# Changing a nanobody against a lytic murein transglycosylase

The target is a lytic murein transglycosylase from Enterobacteriaceae, a type of enzyme that cuts the sugar strands of the bacterial cell wall. The sequence used here may cover just one domain.

Target sequence: MTGKSQPNACDKLFSVWRASGKQDPLAYLERIRLAMKAGNTGLVTVLAGQMPAEYQTIASAIITLANDPNNVLSFAWATGATDFTRQMAAVAFASVARQDAENARLMIPSLVQAQKLNEEQTQALRDIVAWRLMGNDVTRCAGEMAR

Starting nanobody (VHH): QVQLQESGGGLVQAGGSLRLSCAASGNNFKNLSMGWYRQAPGKERELVASISPVGNTNYADSVKGRFTISRDNAKNTVYLQMNSLKPEDTAVYYCAAKLPVDKGDTTLPPEEVHYWGQGTQVTVSS

Backbone model:
């Protein structure tokens, strides 16, 4: 689960959530991230649409990203650079890399600049690309050996 | 991957007009810096015009005021409207694209081009 809190941004969201009887705001954002990672765009749409009014601009960006992860650069350019937006960008990036690892590799410099990624976060994106490229080689080799 | 397909080239008399189109396949058109290069026989490729993801444009001095680059993100297409054509404009025109670091970036150095089209011939007769 998340190991980081957002004290001032979470205070307003937290009070709205408490009044409604719904989950903690941090747990709610983590549900959105996990739904996105699982490819459950319907659940992402429902959860993002239920965010408080001050979050509805980011909610629309989240829904657009979930419907097509290839919007990850547009998302990164349009949103502020927060821990949450970086995590969402990384989830969408992994989906792009799964479909086209070289296209994802070309996006890395832009994502680093737009979301102010540190070296650890940048290396995580590089590892995702490397993993996809390595997996492609293993799959091809296994298929040839099966002959 | 992005694949680029040019169309609209042909033969035209000096003073005439042509509109080149470049249709992009793939998922990332709206985030590309795009442009047109041309190469005349025996000459090096030169950048003619470019357009950033946000619509900033840049032109070679030799075409300013005569050529206009534009993009239609709904159709995944970039256009080059070429007016007042001269015999010196005769060349193969290539669509080119890169994923820029900055969304306003109109630069398109050949070593940074990620995707090239196959080219379309434009011939301007006297």
């Amino acid at each position: 689960m998340t190991g980081k809190s957002q004290p001032n941004a979470c205070d307003k969201l937290f009070s709205v959530w408490r009044a409604s009887g719904k989950q903690d705001p941090l747990a709610y954002l983590e549900r959105i991230r996990l739904a996105m990672k699982a490819g459950n765009t319907g659940l992402v749409t429902v959860l993002a649409g239920q965010m408080p009014a001050e979050y509805q601009t980011i909610a629309s960006a989240i829904i657009t990203l979930a419907n097509d992860p290839n919007n990850v650069l547009s998302f990164a350019w349009a949103t502020g650079a927060t821990d949450f937006t970086r995590q969402m960008a990384a989830v969408a990036f992994a989906s792009v890399a799964r479909q086209d690892a070289e296209n994802a590799r070309l996006m890395i410099p832009s994502l680093v600049q737009a979301q102010k990624l540190n070296e650890e976060q940048t290396q995580a994106l590089r590892d995702i690309v490397a993993w996809r490229l390595m997996g492609n080689d293993v799959t091809r080799c296994a298929g040839e050996m099966a002959r | 991957q992005v694949q680029l397909q040019e169309s609209g080239g042909g033969l035209v008399q000096a003073g005439g007009s042509l509109r080149l189109s470049c249709a992009a396949s793939g998922n990332n058109f709206k985030n590309l810096s795009m442009g047109w290069y041309r190469q005349a026989p025996g000459k090096e490729r030169e950048l003619v015009a470019s357009i950033s993801p946000v619509g900033n444009t840049n032109y070679a001095d030799s075409v300013k005021g005569r050529f206009t680059i534009s993009r239609d993100n709904a159709k995944n297409t970039v256009y080059l409207q070429m007016n007042s054509l001269k015999p010196e404009d005769t060349a193969v025109y290539y669509c080119a694209a890169k994923l820029p670091v900055d969304k306003g970036d109109t630069t398109l150095p050949p070593e940074e081009v990620h995707y090239w089209g196959q080219g379309t011939q434009v011939t301007v007769s006297s």

The site is mostly helical. It mixes nonpolar target residues such as L73, W77, L106 and M107 with polar ones such as S74, N103, S110 and Q113, while the target's N70, N71 and D100 lie in loops. The nanobody meets it mainly through its three binding loops, CDR1, CDR2 and CDR3.

All structures here are computed, and the effects on binding are estimates that no experiment has checked. Numbering runs sequentially along each chain, and residues belong to the nanobody unless marked as the target's. Each mutant is made from the best design so far and compared with it.

1. Q: What does N28→Y do in CDR1? A: Predicted affinity is much higher. The asparagine only grazes the target, whereas tyrosine packs against target N70, N103 and M107 and hydrogen-bonds to the first of these. Its large ring and polar tip probably suit this mixed patch. The V101 backbone also gains a hydrogen bond to target S110. Y28 is carried forward.

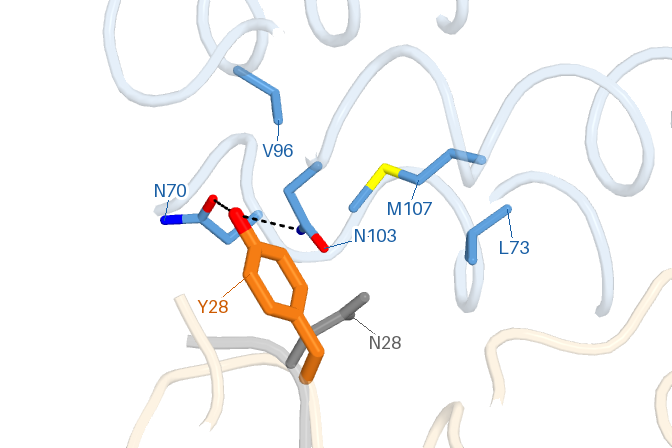
N28→Y beside target N70, N103 and M107, with the old side chain gray, the new one orange and target residues blue. In every panel, a dashed line is a polar contact in that particular model; the description keeps to bonds found in a majority of the models.

2. Q: How does P53→R in CDR2 fare? A: The mutant is predicted to bind far worse. Proline rests against target W77, and a long, charged arginine may fit poorly in its place. The mutant has no reliable modelled pose, so its new contacts are unknown. P53 stays.

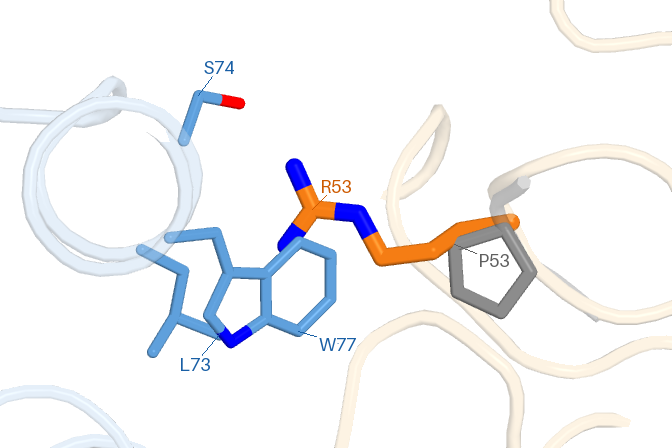
P53→R, overlaid on the earlier pose, near target L73, S74 and W77.

3. Q: What if N31→S in CDR1 joins V101→N and D102→Q in CDR3? A: Together they are expected to reduce affinity sharply. Beforehand, N31 packs against target L73 and W77 and hydrogen-bonds to target S74, V101 lies against target P109 and Q113, and D102 hydrogen-bonds to that same glutamine. The mutant cannot be placed with confidence, and no single change can be blamed. All three are dropped.

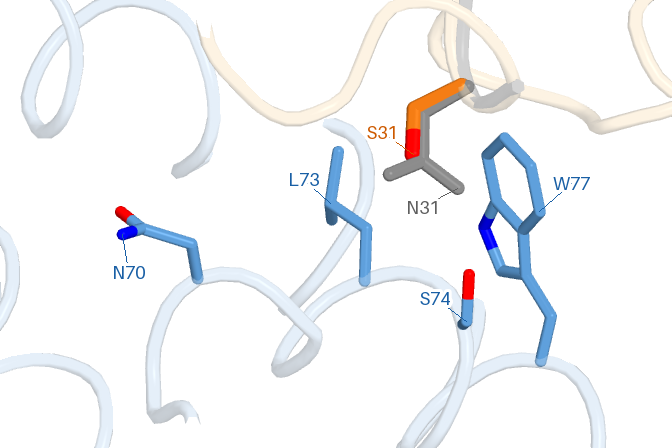
N31→S, overlaid on the earlier pose, near target L73, S74 and W77.

4. Q: What comes of Y115→R at the end of CDR3? A: It is predicted to weaken binding greatly. Tyrosine hydrogen-bonds to target N103. Arginine can also donate hydrogen bonds, so the ring's shape may matter, although there is no dependable pose to check this against. Y115 remains.

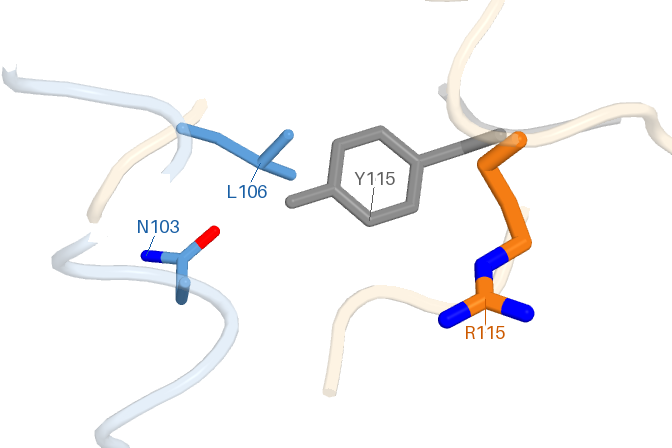
Y115→R, overlaid on the earlier pose, beside target N103 and L106.

5. Q: And V101→Q alone, in CDR3? A: Predicted affinity is much lower, so valine stays. It packs against target P109 and Q113 while its backbone bonds to target S110. The glutamine's placement is uncertain, but a polar amide is plausibly a poorer partner for the target's proline ring.

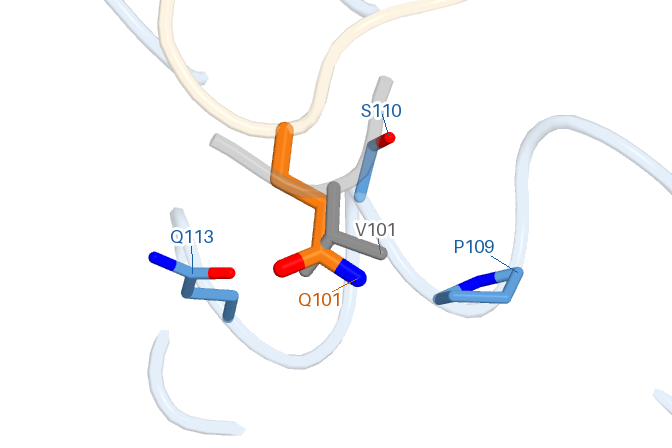
V101→Q beside target P109, S110 and Q113.

6. Q: What happens with K30→R in CDR1? A: Predicted affinity is about the same. Lysine hydrogen-bonds to target N71, whereas arginine merely brushes target S74 and W77. That bond appears dispensable, at least with the positive charge preserved. The best design so far keeps K30.

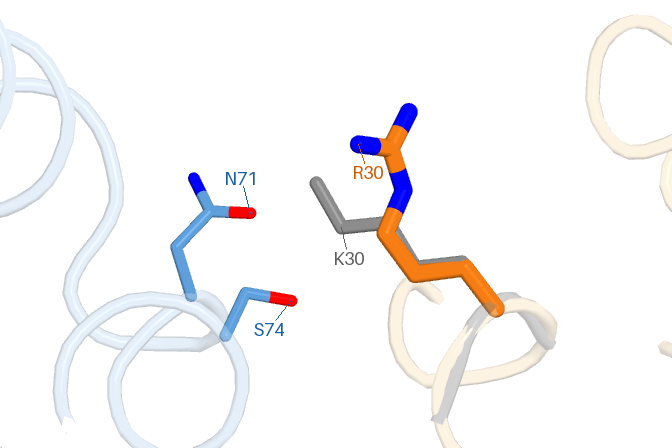
K30→R near target N71 and S74.

7. Q: What about K30→Q at the same position? A: This mutant is predicted to bind far worse and is set aside. It has no trustworthy pose. Since arginine gives up the bond to target N71 at little cost, the missing positive charge is a likelier cause, though the contacts show no charged partner.

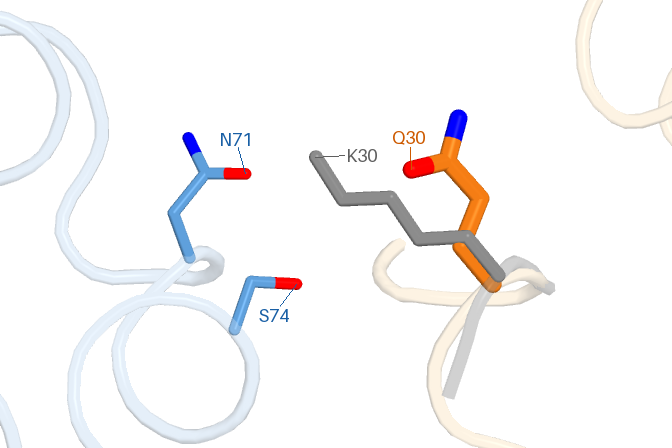
K30→Q, overlaid on the earlier pose, near target N71 and S74.

8. Q: How does K103→V in CDR3 turn out? A: It is expected to reduce affinity substantially. Lysine lies against target W77, probably using its long carbon chain. Short, branched valine might miss that ring or reshape the loop, but its pose is too uncertain to tell. Lysine is retained.

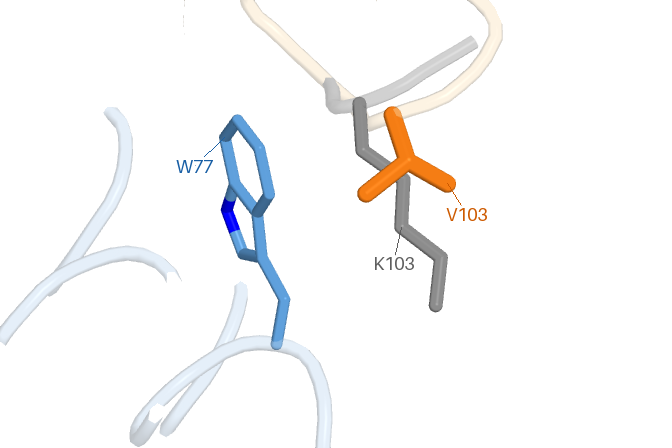
K103→V, overlaid on the earlier pose, beside target W77.

9. Q: What does L99→F do in CDR3? A: It is predicted to strengthen binding. Leucine packs only against target L106, while phenylalanine also reaches target L73, N103 and M107. Covering more of this largely nonpolar patch seems to outweigh V101 losing its contact with target P109 and its backbone bond to target S110. F99 joins the best design so far.

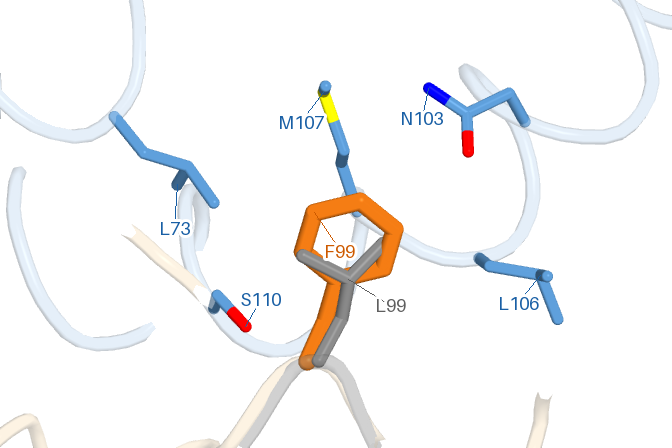
L99→F among target L73, N103, L106 and M107.

10. Q: What follows from P53→A in CDR2 with F99→N and P100→A in CDR3? A: Predicted affinity is far lower, and none is kept. Both prolines sit against target W77, and F99 covers the patch around target L106. The replacements offer less nonpolar surface, a plausible cause, but no convincing pose emerges and their effects cannot be separated.

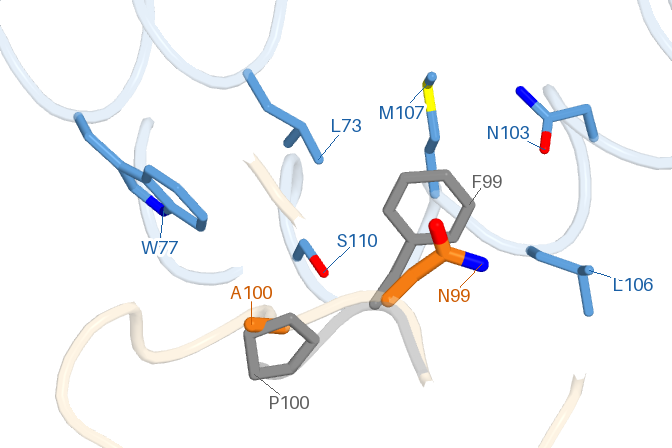
F99→N and P100→A, overlaid on the earlier pose, near target W77, L106, M107 and S110.

11. Q: How do Y28→F in CDR1 and F99→S and P100→L in CDR3 fare together? A: They are predicted to weaken binding severely and are discarded. They remove the hydroxyl of Y28, a residue now hydrogen-bonded to target N70 and N103, along with the ring on target L106 and the proline on target W77. The new contacts are unresolved, and any of these losses could matter.

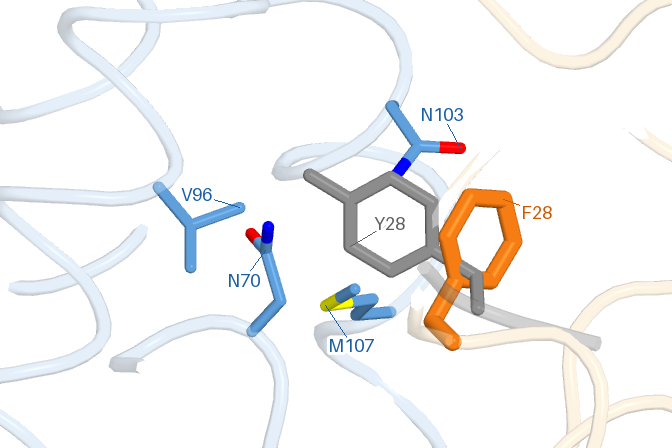
Y28→F, overlaid on the earlier pose, near target N70, N103 and M107.

12. Q: What is the effect of Y28→G alone? A: The mutant is predicted to bind much worse. Glycine only skims target N70, losing the tyrosine's hydrogen bonds and its packing against target N70, N103 and M107. K30 gains packing against target N71, and N31 bonds to the backbone of target N70 and S74, apparently without making up the loss. Y28 stays.

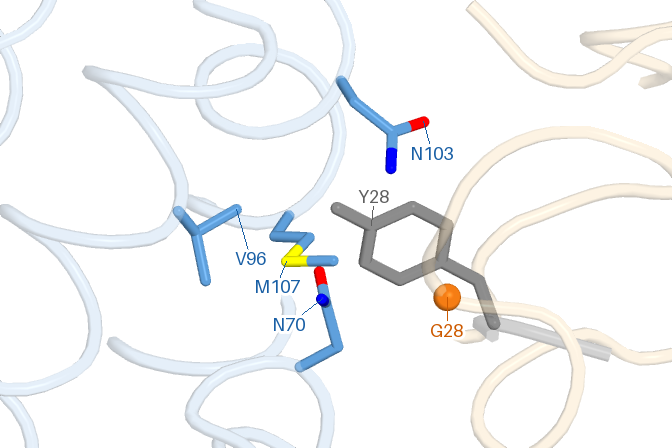
Y28→G beside target N70, V96, N103 and M107.

13. Q: And Y28→I? A: Predicted affinity is again much lower, so tyrosine remains. Isoleucine packs against target N70 but loses target N103 and M107 and both hydrogen bonds. Nearby, N31 gains a bond to the backbone of target N70 and loses its packing against target W77. Nonpolar bulk alone seems insufficient at position 28.

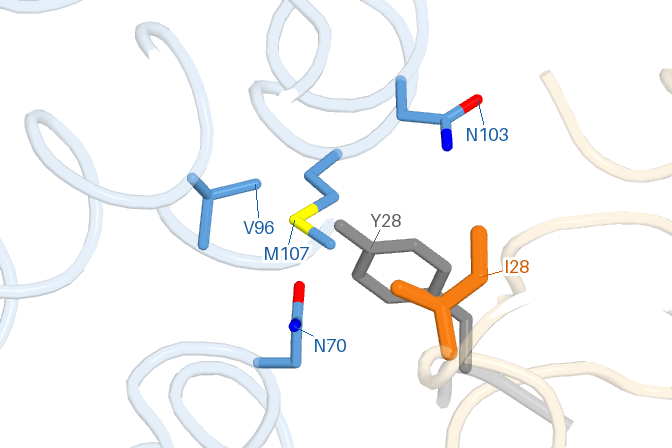
Y28→I beside target N70, V96, N103 and M107.

14. Q: What if N27→Y and N31→L in CDR1 accompany P100→N in CDR3? A: The set is expected to reduce affinity greatly and is not adopted. Originally N27 touches target N70, while N31 and P100 both meet target W77. Leucine's side chain cannot replace the hydrogen bond from N31 to target S74, and losing proline may loosen CDR3. Without a reliable pose, these remain guesses.

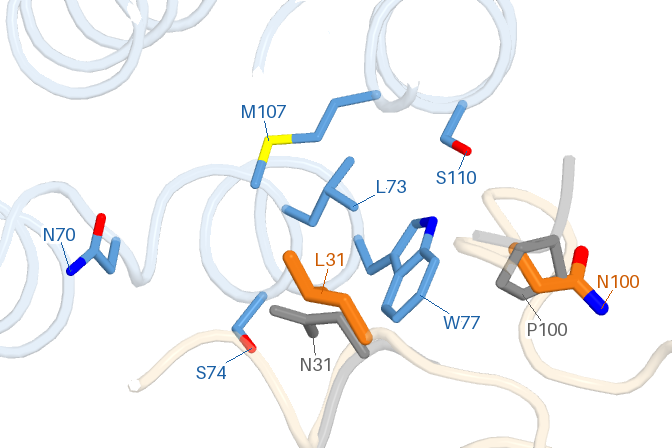
N31→L and P100→N, overlaid on the earlier pose, near target L73, S74, W77 and S110.

15. Q: What does N27→G do in CDR1? A: Predicted affinity is essentially unchanged. Asparagine packs against target N70, while glycine makes only glancing contact with target N70 and N71. The hydrogen bonds from Y28 and K30 to those two residues also disappear, suggesting that this target loop contributes modestly. N27 is kept.

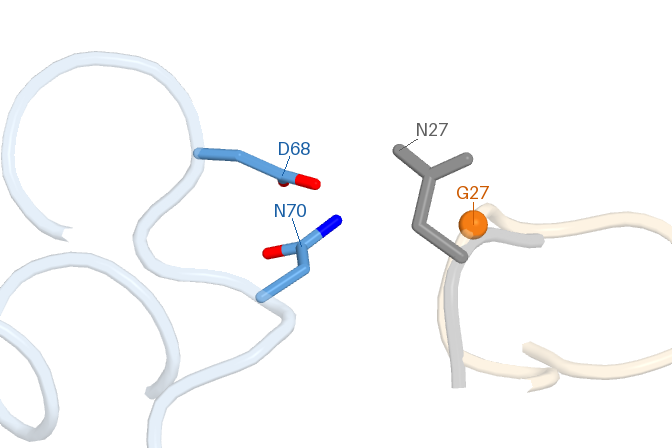
N27→G near target D68 and N70.

16. Q: What comes of V101→L, D102→S and K103→P in CDR3? A: Together they are expected to enhance affinity. Leucine keeps valine's packing against target Q113, adds a backbone hydrogen bond to it and reaches target P109. Serine, like the aspartate, makes little contact, and proline takes over lysine's place against target W77. The F99 backbone also gains a bond to target S110. The loop may sit more snugly, but the credit belongs to the group, and all three are carried forward.

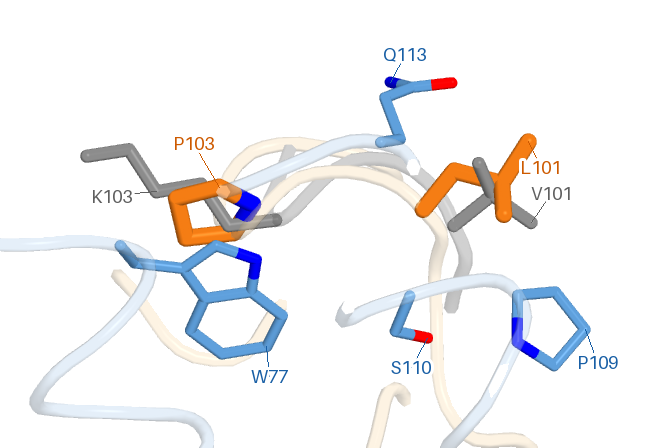
V101→L and K103→P beside target W77, P109, S110 and Q113.

17. Q: How does P100→E in CDR3 fare? A: It is predicted to bind worse, so proline stays. Glutamate preserves both the packing against target W77 and the backbone bond to target S110. However, N27, Y28 and N31 lose packing against target N70, V96 and W77, respectively. Proline's rigidity may help both loops meet the target at once.

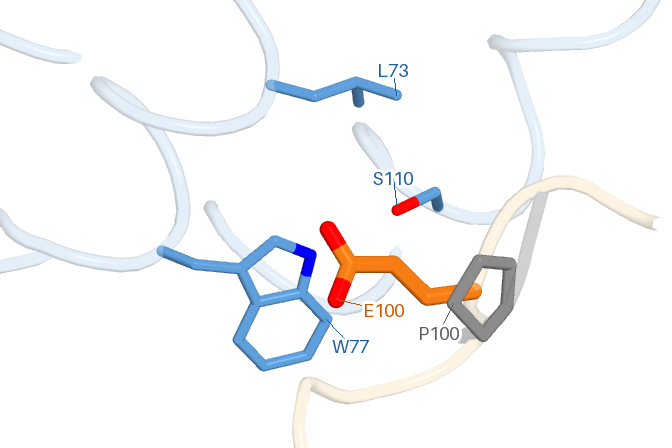
P100→E near target L73, W77 and S110.

The best design overall is mutant 16, which carries N28→Y, L99→F, V101→L, D102→S and K103→P. It is predicted to bind far better than the starting nanobody, and its interface is modelled with confidence.

Final sequence: QVQLQESGGGLVQAGGSLRLSCAASGNYFKNLSMGWYRQAPGKERELVASISPVGNTNYADSVKGRFTISRDNAKNTVYLQMNSLKPEDTAVYYCAAKFPLSPGDTTLPPEEVHYWGQGTQVTVSS

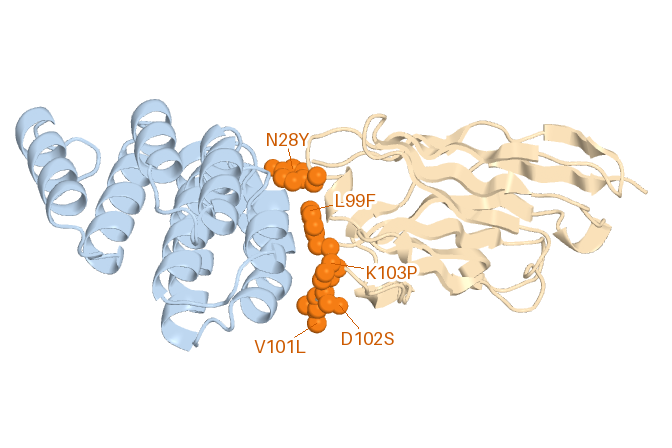
The whole final complex, with the target pale blue, the nanobody pale orange and the side chains that differ from the start as orange spheres.

For this target, the predictions favor two aromatic side chains around target M107. One is tyrosine at 28, which both packs and hydrogen-bonds, and the other is phenylalanine at 99, which also covers target L106. Y115 adds a hydrogen bond to target N103. Around target W77, the favored design places N31 and compact prolines at 53, 100 and 103. Position 101 appears to want a nonpolar side chain near target P109, with the CDR3 backbone bonding to target S110 and Q113, though L101, S102 and P103 are supported only as a set.

The predictions also favor a positive side chain at 30, while position 27 tolerates glycine. They argue against smaller, nonaromatic residues at 28, arginine at 53 or 115, glutamine at 30 or 101, glutamate at 100 and valine at 103. Overall, they favor keeping rings against the target's helices and avoiding changes that strip that packing away.